Nanobody designs against glucose-specific phosphotransferase enzyme IIA

The target is the glucose-specific phosphotransferase enzyme IIA component from Actinomycetes.

Target sequence: MLDLLRKWKRQIVGETHMEPHVAHEALYRPVQGRAVDITEVPDPVFAQKIMGDGFAVLPDEGVFRAPVAGELVLVAETMHAFAIRTDAGAEVLVHIGIDTVGLKGEGFTAHAQAGRWVQAGEPIISCDLRSQEAKVPSMITPVVVTNGDRFTMTGRNLSAANDGAVAVIVSN

Starting nanobody, numbered sequentially along the chain: QVQLQESGGGLVQPGGSLRLSCAASGSTSGIFYMGWYRQPPGKQREWVATINRIGKTLYADSVKGRFAISRDNAKNTVYLQMNDLKPEDTAVYYCNAPGLDPESWGQGTQVTVSS

Computed backbone of the complex, before any changes:
């Protein structure tokens, strides 16, 4: 009886679930807005998944947050993009808008520096959304897994609430 | 800053082959794909091929089946194997590593296909 309960407890707690080669990371939208399929991004590099598989957000606001917990491994010098490496090693890139590198950092503010650990929902970069929208083709924001040879995005729910997971990253 | 160095160009007869190399150095962590472009004499620079970090490739229709792009992640180097070369492949070939900092171009390497 007790050994069976310990066995069930391990299964429920996810011990086999947490094997070294299998990981789960809930992936949240980095900004309030409508989540859409990555193929809707008006940039072939993202839409054809050259940067990786993912989704995108049409933002309603200008505060871009960590979509997953991990090490902030990259903040672009022009603050239009950042990347997070999860504890399992998945690499997630958030690219704020299209052609926004051409703004050369104008209108962006960083709230975190590369090298530190961040939690999901933590503010990373902000901007004045209305001002930036006037200067670029779109503020649509791709969220992609850049090491798709090691990690797969699954469980997509583009209709999730703003605080709900849009996808799950699993190790291959 | 990313520095790019192309090599492997030269003079070759129609039907011949060349292998171009592009070595990337410097701050390479923001490089998610690399590509080859070419500029024929008197024409605009045109896209040739792209490869991403996991080896997914894309080709321009004019080179598909004749050119093969590949990469060595350990060396941050991308290669372009060019087979069955034609006079219209004559151009300066540039590699590009746009990453998160655009304008990362090499100096170019000349390929001349002449009988």
């Amino acid at each position: 009886m007790l050994d069976l309960l310990r066995k069930w407890k391990r299964q429920i707690v996810g011990e086999t679930h947490m094997e070294p080669h299998v990981a789960h990371e809930a992936l949240y939208r980095p900004v309030q807005g409508r989540a859409v399929d990555i193929t809707e991004v008006p940039d072939p590099v993202f839409a054809q998944k050259i940067m990786g598989d993912g989704f995108a957000v049409l933002p309603d606001e200008g505060v871009f947050r960590a979509p997953v917990a991990g090490e902030l491994v990259l903040v672009a010098e022009t603050m239009h993009a950042f990347a997070i490496r999860t504890d399992a090693g998945a690499e997630v890139l958030v690219h704020i808008g299209i052609d926004t590198v051409g703004l050369k950092g104008e209108g962006f503010t960083a709230h975190a520096q590369a090298g530190r650990w961040v939690q999901a929902g933590e503010p990373i970069i902000s901007c004045d959304l209305r001002s930036q929208e006037a200067k670029v083709p779109s503020m649509i924001t791709p969220v992609v897994v850049t090491n798709g040879d090691r990690f797969t995005m699954t469980g997509r729910n583009l209709s999730a609430a703003n605080d709900g997971a849009v996808a799950v990253i699993v190790s291959n | 800053q990313v520095q790019l160095q192309e090599s492997g160009g030269g003079l070759v007869q129609p039907g011949g082959s060349l292998r171009l190399s592009c070595a990337a150095s410097g701050s390479t962590s923001g490089i998610f794909y690399m590509g080859w472009y070419r500029q024929p004499p008197g024409k605009q620079r045109e896209w040739v091929a792209t490869i991403n970090r996991i080896g997914k490739t894309l080709y321009a229709d004019s080179v598909k089946g004749r050119f093969a792009i590949s990469r060595d992640n350990a060396k941050n180097t991308v290669y372009l194997q060019m087979n069955d070369l034609k006079p219209e492949d004559t151009a300066v070939y540039y590699c590009n590593a746009p990453g998160l900092d655009p304008e990362s171009w090499g100096q170019g390497t000349q390929v001349t296909v002449s009988s």

All structures and binding effects described here are computed predictions, not measurements.

1. What happens when the starting nanobody takes Ile54→Tyr in CDR2 and Leu100→Ile in CDR3? Predicted binding is much weaker. Originally, Ile54 rests against the target's Asp149, and Leu100 fills a hydrophobic patch formed by target Leu74, Ala76, Ala81 and Leu93. The variant has no reliable pose, so its contacts cannot show which swap is at fault.

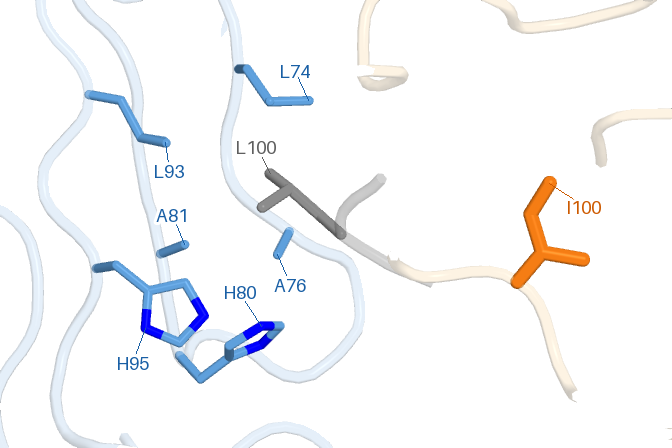
Leu100→Ile, overlaid on the earlier pose near target Leu74, Ala76, Ala81 and Leu93, with the old side chain gray, the new one orange and target residues blue. Only one of the repeated predictions is pictured each time, with dashes for its possible hydrogen bonds; the description keeps to bonds found in a majority of the models.

2. How does Ile54→Tyr fare alongside Phe32→Tyr in CDR1? The pair is predicted to be very harmful. The starting Phe32 lies against target Met51, Leu74, Leu93 and Thr146, and tyrosine adds a polar hydroxyl to that ring. With no dependable pose, the hydroxyl's effect cannot be separated from that of the larger residue at 54.

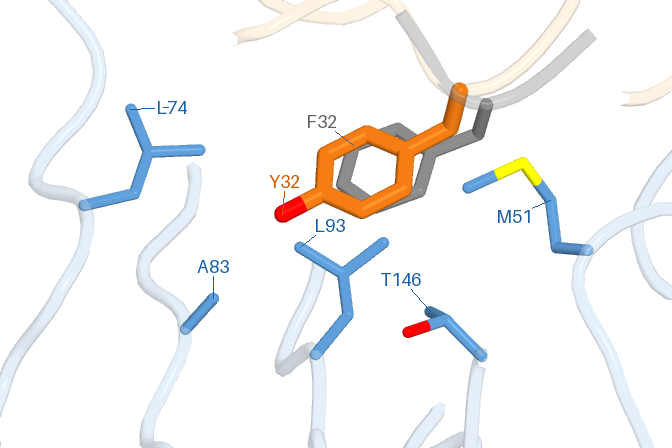
Phe32→Tyr beside target Met51, Leu74, Leu93 and Thr146.

3. What if Ile54→Tyr is paired with Lys56→Val, also in CDR2? By the model, this design is far less likely to bind. Lys56 hydrogen-bonds to the backbone of target Gln48 and lies against target Ile50. Valine's side chain cannot make that bond, which may matter here, but the variant's placement is too uncertain to tell.

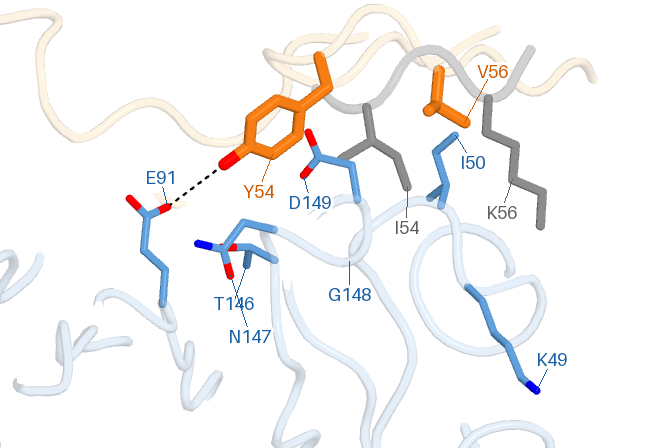
Ile54→Tyr and Lys56→Val near target Lys49, Ile50, Gly148 and Asp149.

4. What comes of Leu58→Met in CDR2 together with Leu100→Ile? The pair is predicted to be harmless, with no clear gain, so the starting sequence remains the current lead. Met58 touches target Gln48 and Ile50, as leucine does. Ile100 keeps the same hydrophobic patch and adds a hydrogen bond from its backbone to target His80. Both positions appear to accept a nonpolar side chain of similar size.

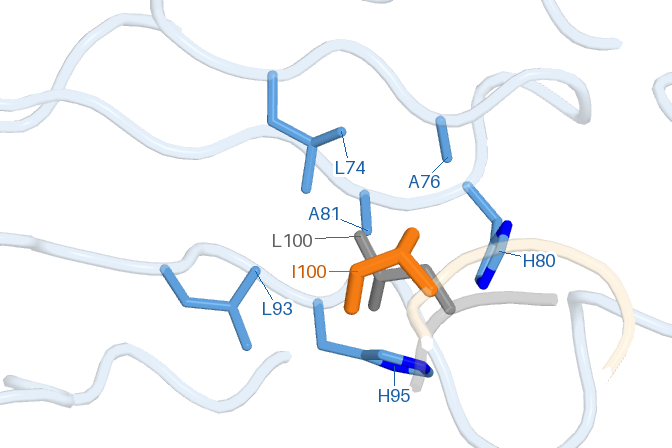
Leu100→Ile among target Leu74, Ala76, His80, Ala81 and Leu93.

5. What do the CDR2 swaps Thr50→Ile and Leu58→Ser do? This design is predicted to bind much more weakly. The nanobody's Thr50 only grazes the target's Ile50, while Leu58 covers that residue and Gln48. Small, polar serine probably gives up this cover, and the added bulk at nanobody position 50 may not fit. No convincing pose emerges to test either idea.

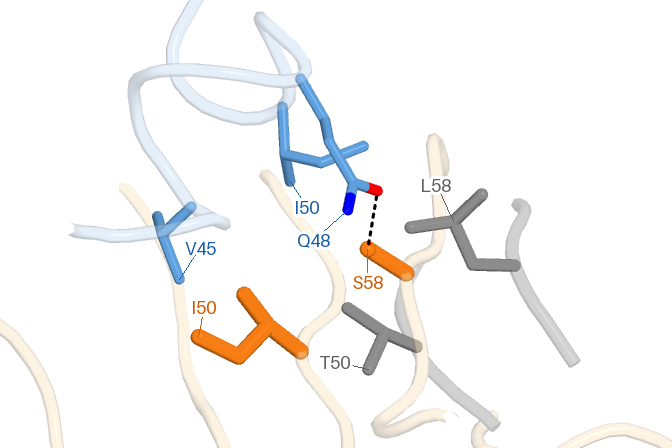
Thr50→Ile and Leu58→Ser beside target Val45, Gln48 and Ile50.

6. Suppose aromatic and aliphatic side chains trade places, with Phe32→Leu and Leu100→Phe? Predicted binding is weaker. Both original residues press on the target's Leu74 and Leu93, which sit in strands. The variant cannot be placed reliably, but since both swaps stay hydrophobic, shape is a plausible cause: leucine may underfill one site, or a ring may crowd the other.

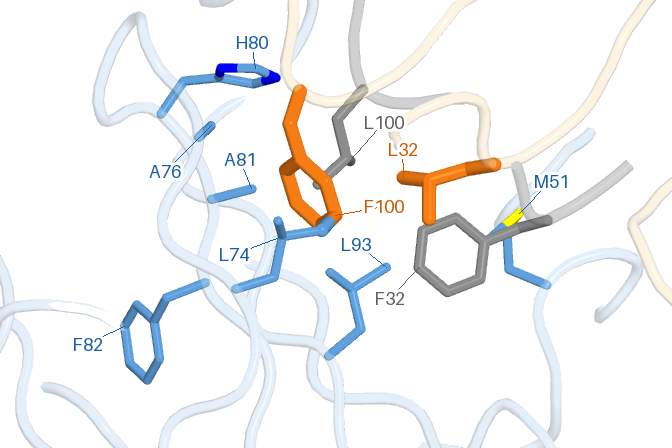
Phe32→Leu and Leu100→Phe near target Met51, Leu74, Ala81 and Leu93.

7. What is the effect of Tyr33→Ile in CDR1 with Leu58→Glu? The model makes binding far less likely. Tyr33 spreads over target Val45, Ile50 and Met51, and Leu58 shares Ile50 with it. Losing the broad ring and bringing a charge to this greasy surface could each be costly, though the variant yields no trustworthy pose.

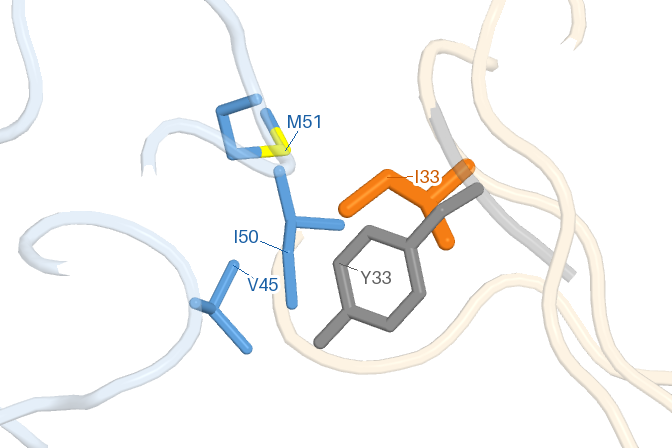
Tyr33→Ile facing target Val45, Ile50 and Met51.

8. How does Leu100→Ile do with its CDR3 neighbour Pro102→Glu? Predicted binding is much stronger, and this becomes the current lead. Ile100 touches target Ala76 and Leu93, loses Leu74 and Ala81, and bonds through its backbone to His80. Pro102 lay against target Val101, whereas glutamate finds no lasting partner. Elsewhere, the nanobody's Asp101 settles against target Ala76 and Glu77, Lys56 meets target Lys49, and Phe32 leaves target Leu74. Removing a rigid proline may let CDR3 reseat itself. Ile100 brought no gain in design 4, which points toward position 102 or the combination, but neither swap is tested alone.

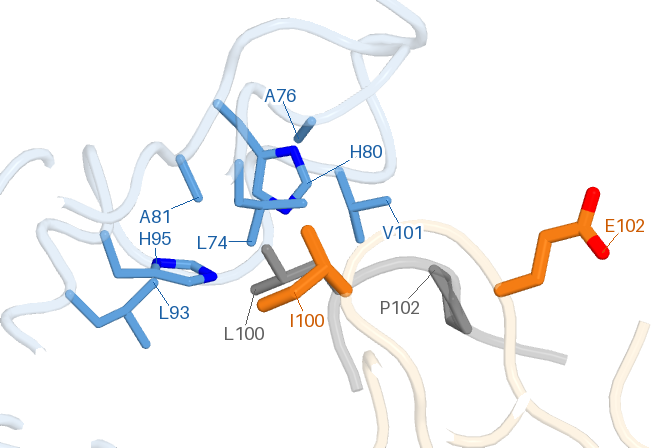
Leu100→Ile and Pro102→Glu near target Ala76, His80, Leu93 and Val101.

9. On this background, what do Ile54→Tyr and Leu58→Met do? They are predicted to be helpful, and both are carried forward. Tyr54 keeps target Asp149 and extends to Gly148, plausibly by laying its ring along that loop. The longer, flexible Met58 keeps target Gln48 and Ile50 and reaches Pro44 in the helix. Tyr54 featured in the losses of designs 1 to 3, so its effect seems to depend on the surrounding sequence.

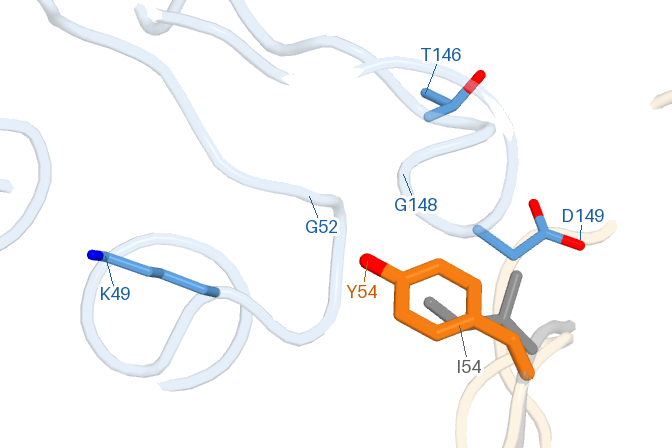
Ile54→Tyr beside target Thr146, Gly148 and Asp149.

10. What follows from Phe32→Leu with Asp101→His in CDR3? This design is predicted to bind far more weakly than the current lead. There, Phe32 rests on target Met51 and Thr146. Asp101 hydrogen-bonds to the backbone of target Glu77 and Thr78 and to Thr78 itself, despite Glu77's like charge. Bulkier histidine may disrupt these bonds, but the variant has no credible pose, and Leu32, also present in design 6, could be responsible.

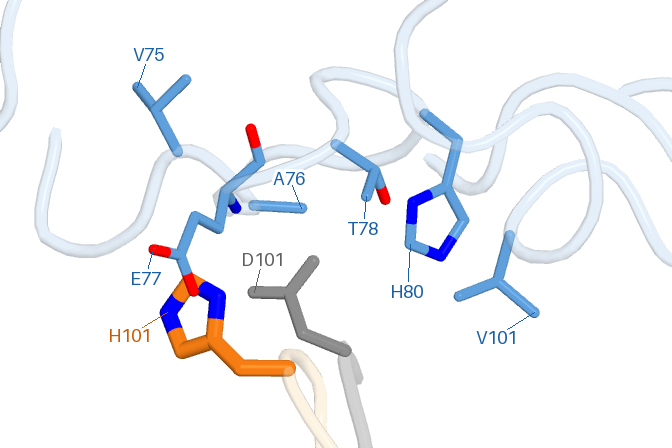
Asp101→His, overlaid on the earlier pose near target Ala76, Glu77 and Thr78.

11. What about Phe32→Tyr with Pro98→Val in CDR3? The design is predicted to bind more tightly and becomes the current lead. Tyr32 touches target Met51 and Thr146, just as phenylalanine does, and neither proline nor valine at 98 holds a steady contact. However, Ile100 regains target Ala81, perhaps because the loop relaxes without its proline. The contacts do not say how the two swaps share the gain.

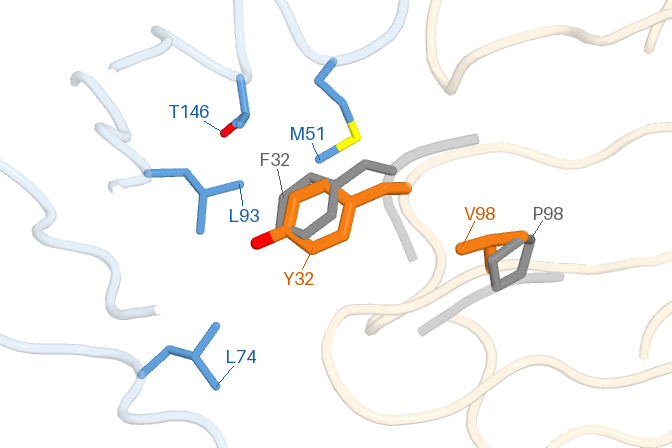
Phe32→Tyr and Pro98→Val, with target Met51, Leu74, Leu93 and Thr146.

12. What if Tyr32→Phe and Met58→Leu restore two original residues? The reversal is predicted to be very harmful. Position 32 keeps the same partners. Met58, which now spans target Pro44, Val45, Gln48 and Ile50, gives way to a leucine that reaches only Gln48 and Ile50. Lost cover on the helix is the visible explanation, although the missing hydroxyl at 32 may contribute.

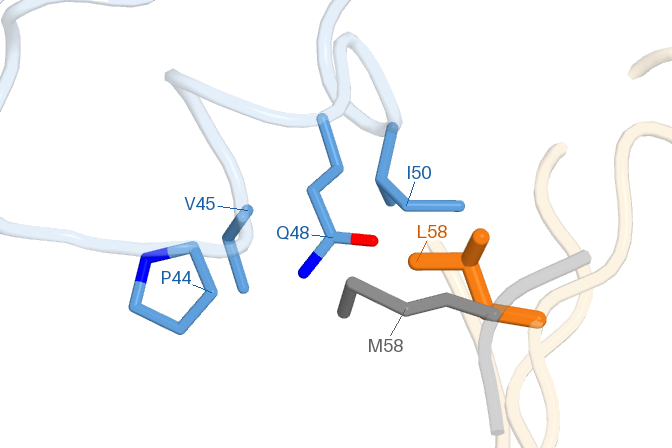
Met58→Leu beside target Pro44, Val45, Gln48 and Ile50.

13. How does CDR1 respond to Tyr32→Arg and Tyr33→Asp? Binding becomes much less likely, by the model, and no firm pose is found. In the current lead, Tyr32 lies on target Met51 and Thr146, and Tyr33 on Val45, Ile50 and Met51. This largely nonpolar surface probably offers charged side chains little in return for shedding their water.

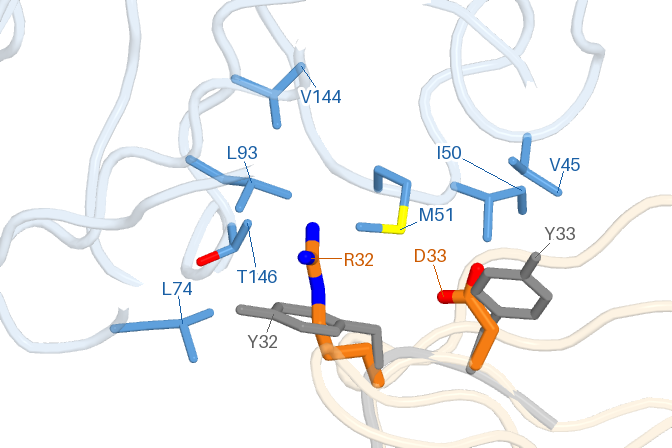
Tyr32→Arg and Tyr33→Asp, overlaid on the earlier pose near target Val45, Ile50, Met51 and Thr146.

14. What happens with Lys56→Val and, in CDR3, Gly99→Met? Predicted binding is stronger, and both swaps join the current lead. Lys56 sat against target Lys49, while valine only brushes Gln48, Lys49 and Ile50. Position 99 has no persistent contact either way, but Tyr54 gains target Asn147. Removing a positive charge beside Lys49 may help, as may stiffening CDR3 by replacing glycine. Val56 was part of the loss in design 3, where the lysine it replaced bonded to target Gln48, so any benefit seems to depend on context.

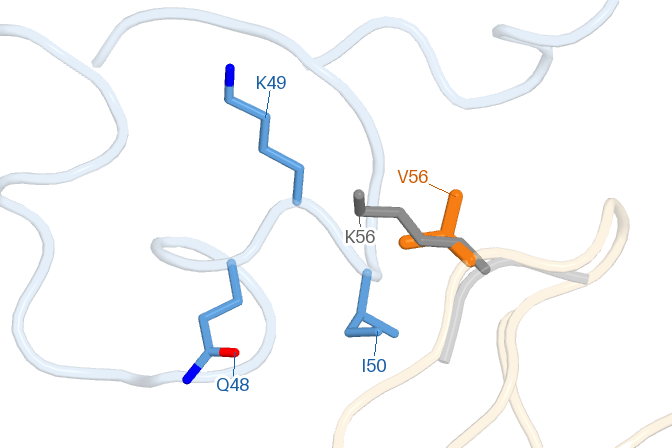
Lys56→Val near target Gln48, Lys49 and Ile50.

15. Do Tyr54→Arg and Asp101→Asn change the picture? They are predicted to be very harmful. Tyr54 lies along target Asn147, Gly148 and Asp149 and bonds to the backbone of Gly148; arginine keeps only Asp149, with no salt bridge despite its opposite charge. Asn101 removes the like-charge pairing with target Glu77 and still bonds to Glu77's backbone and to Thr78, but loses Ala76 and the bond to Thr78's backbone. Val56 gains packing on target Ile50, while Ile100 slips off Leu93. Close fit appears to matter more here than matching charges.

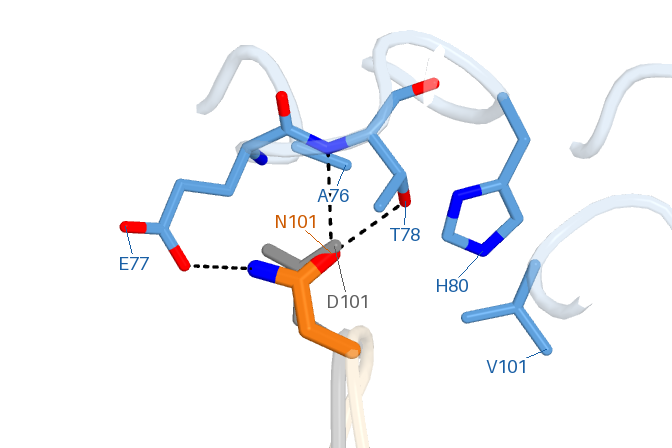
Asp101→Asn beside target Ala76, Glu77 and Thr78.

Design 14 is the best overall, predicted to bind far more tightly than the start and with a confidently modelled interface. It carries Phe32→Tyr, Ile54→Tyr, Lys56→Val, Leu58→Met, Pro98→Val, Gly99→Met, Leu100→Ile and Pro102→Glu.

Final sequence: QVQLQESGGGLVQPGGSLRLSCAASGSTSGIYYMGWYRQPPGKQREWVATINRYGVTMYADSVKGRFAISRDNAKNTVYLQMNDLKPEDTAVYYCNAVMIDEESWGQGTQVTVSS

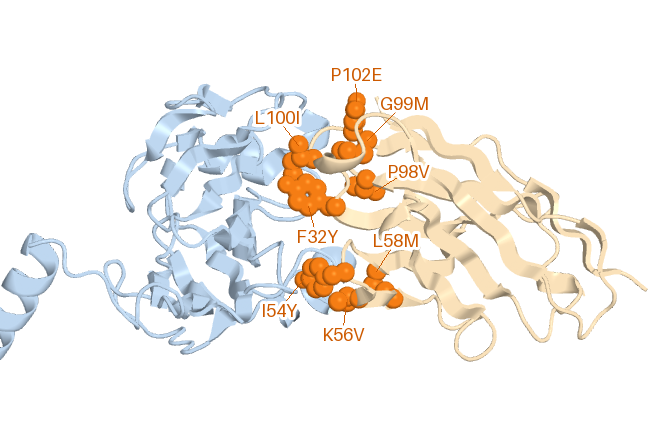
The final complex, with the target pale blue, the nanobody pale orange and side chains that differ from the start as orange spheres.

For this target, the predictions favor broad cover of its nonpolar surfaces. That means aromatic rings at nanobody positions 32 and 33, both tyrosine in the best design, over target Val45, Ile50 and Met51. It also means a long, flexible methionine at 58 reaching target Pro44 and Val45, and a branched aliphatic residue at 100 on target Leu74, Ala76, Ala81 and Leu93.

Around these, the favored design has Tyr54 along the target's 147–149 loop and a compact Asp101 hydrogen-bonded to target Glu77 and Thr78. Nanobody Asn52, bonded to the backbone of target Ile50, and Arg53, which forms a salt bridge with target Glu91 and bonds to Thr146, also carry the interface but are never varied. Replacing Lys56, Gly99 and the CDR3 prolines accompanies predicted gains, even where the new residues make little or no contact.

The predictions disfavor designs with charged or smaller side chains at 32 and 33, serine or glutamate at 58, a ring at 100, or Arg54 and Asn101 in place of the close-fitting originals in the current lead. Every swap comes with a partner, and several appear in both gains and losses, so these preferences are best applied in combination.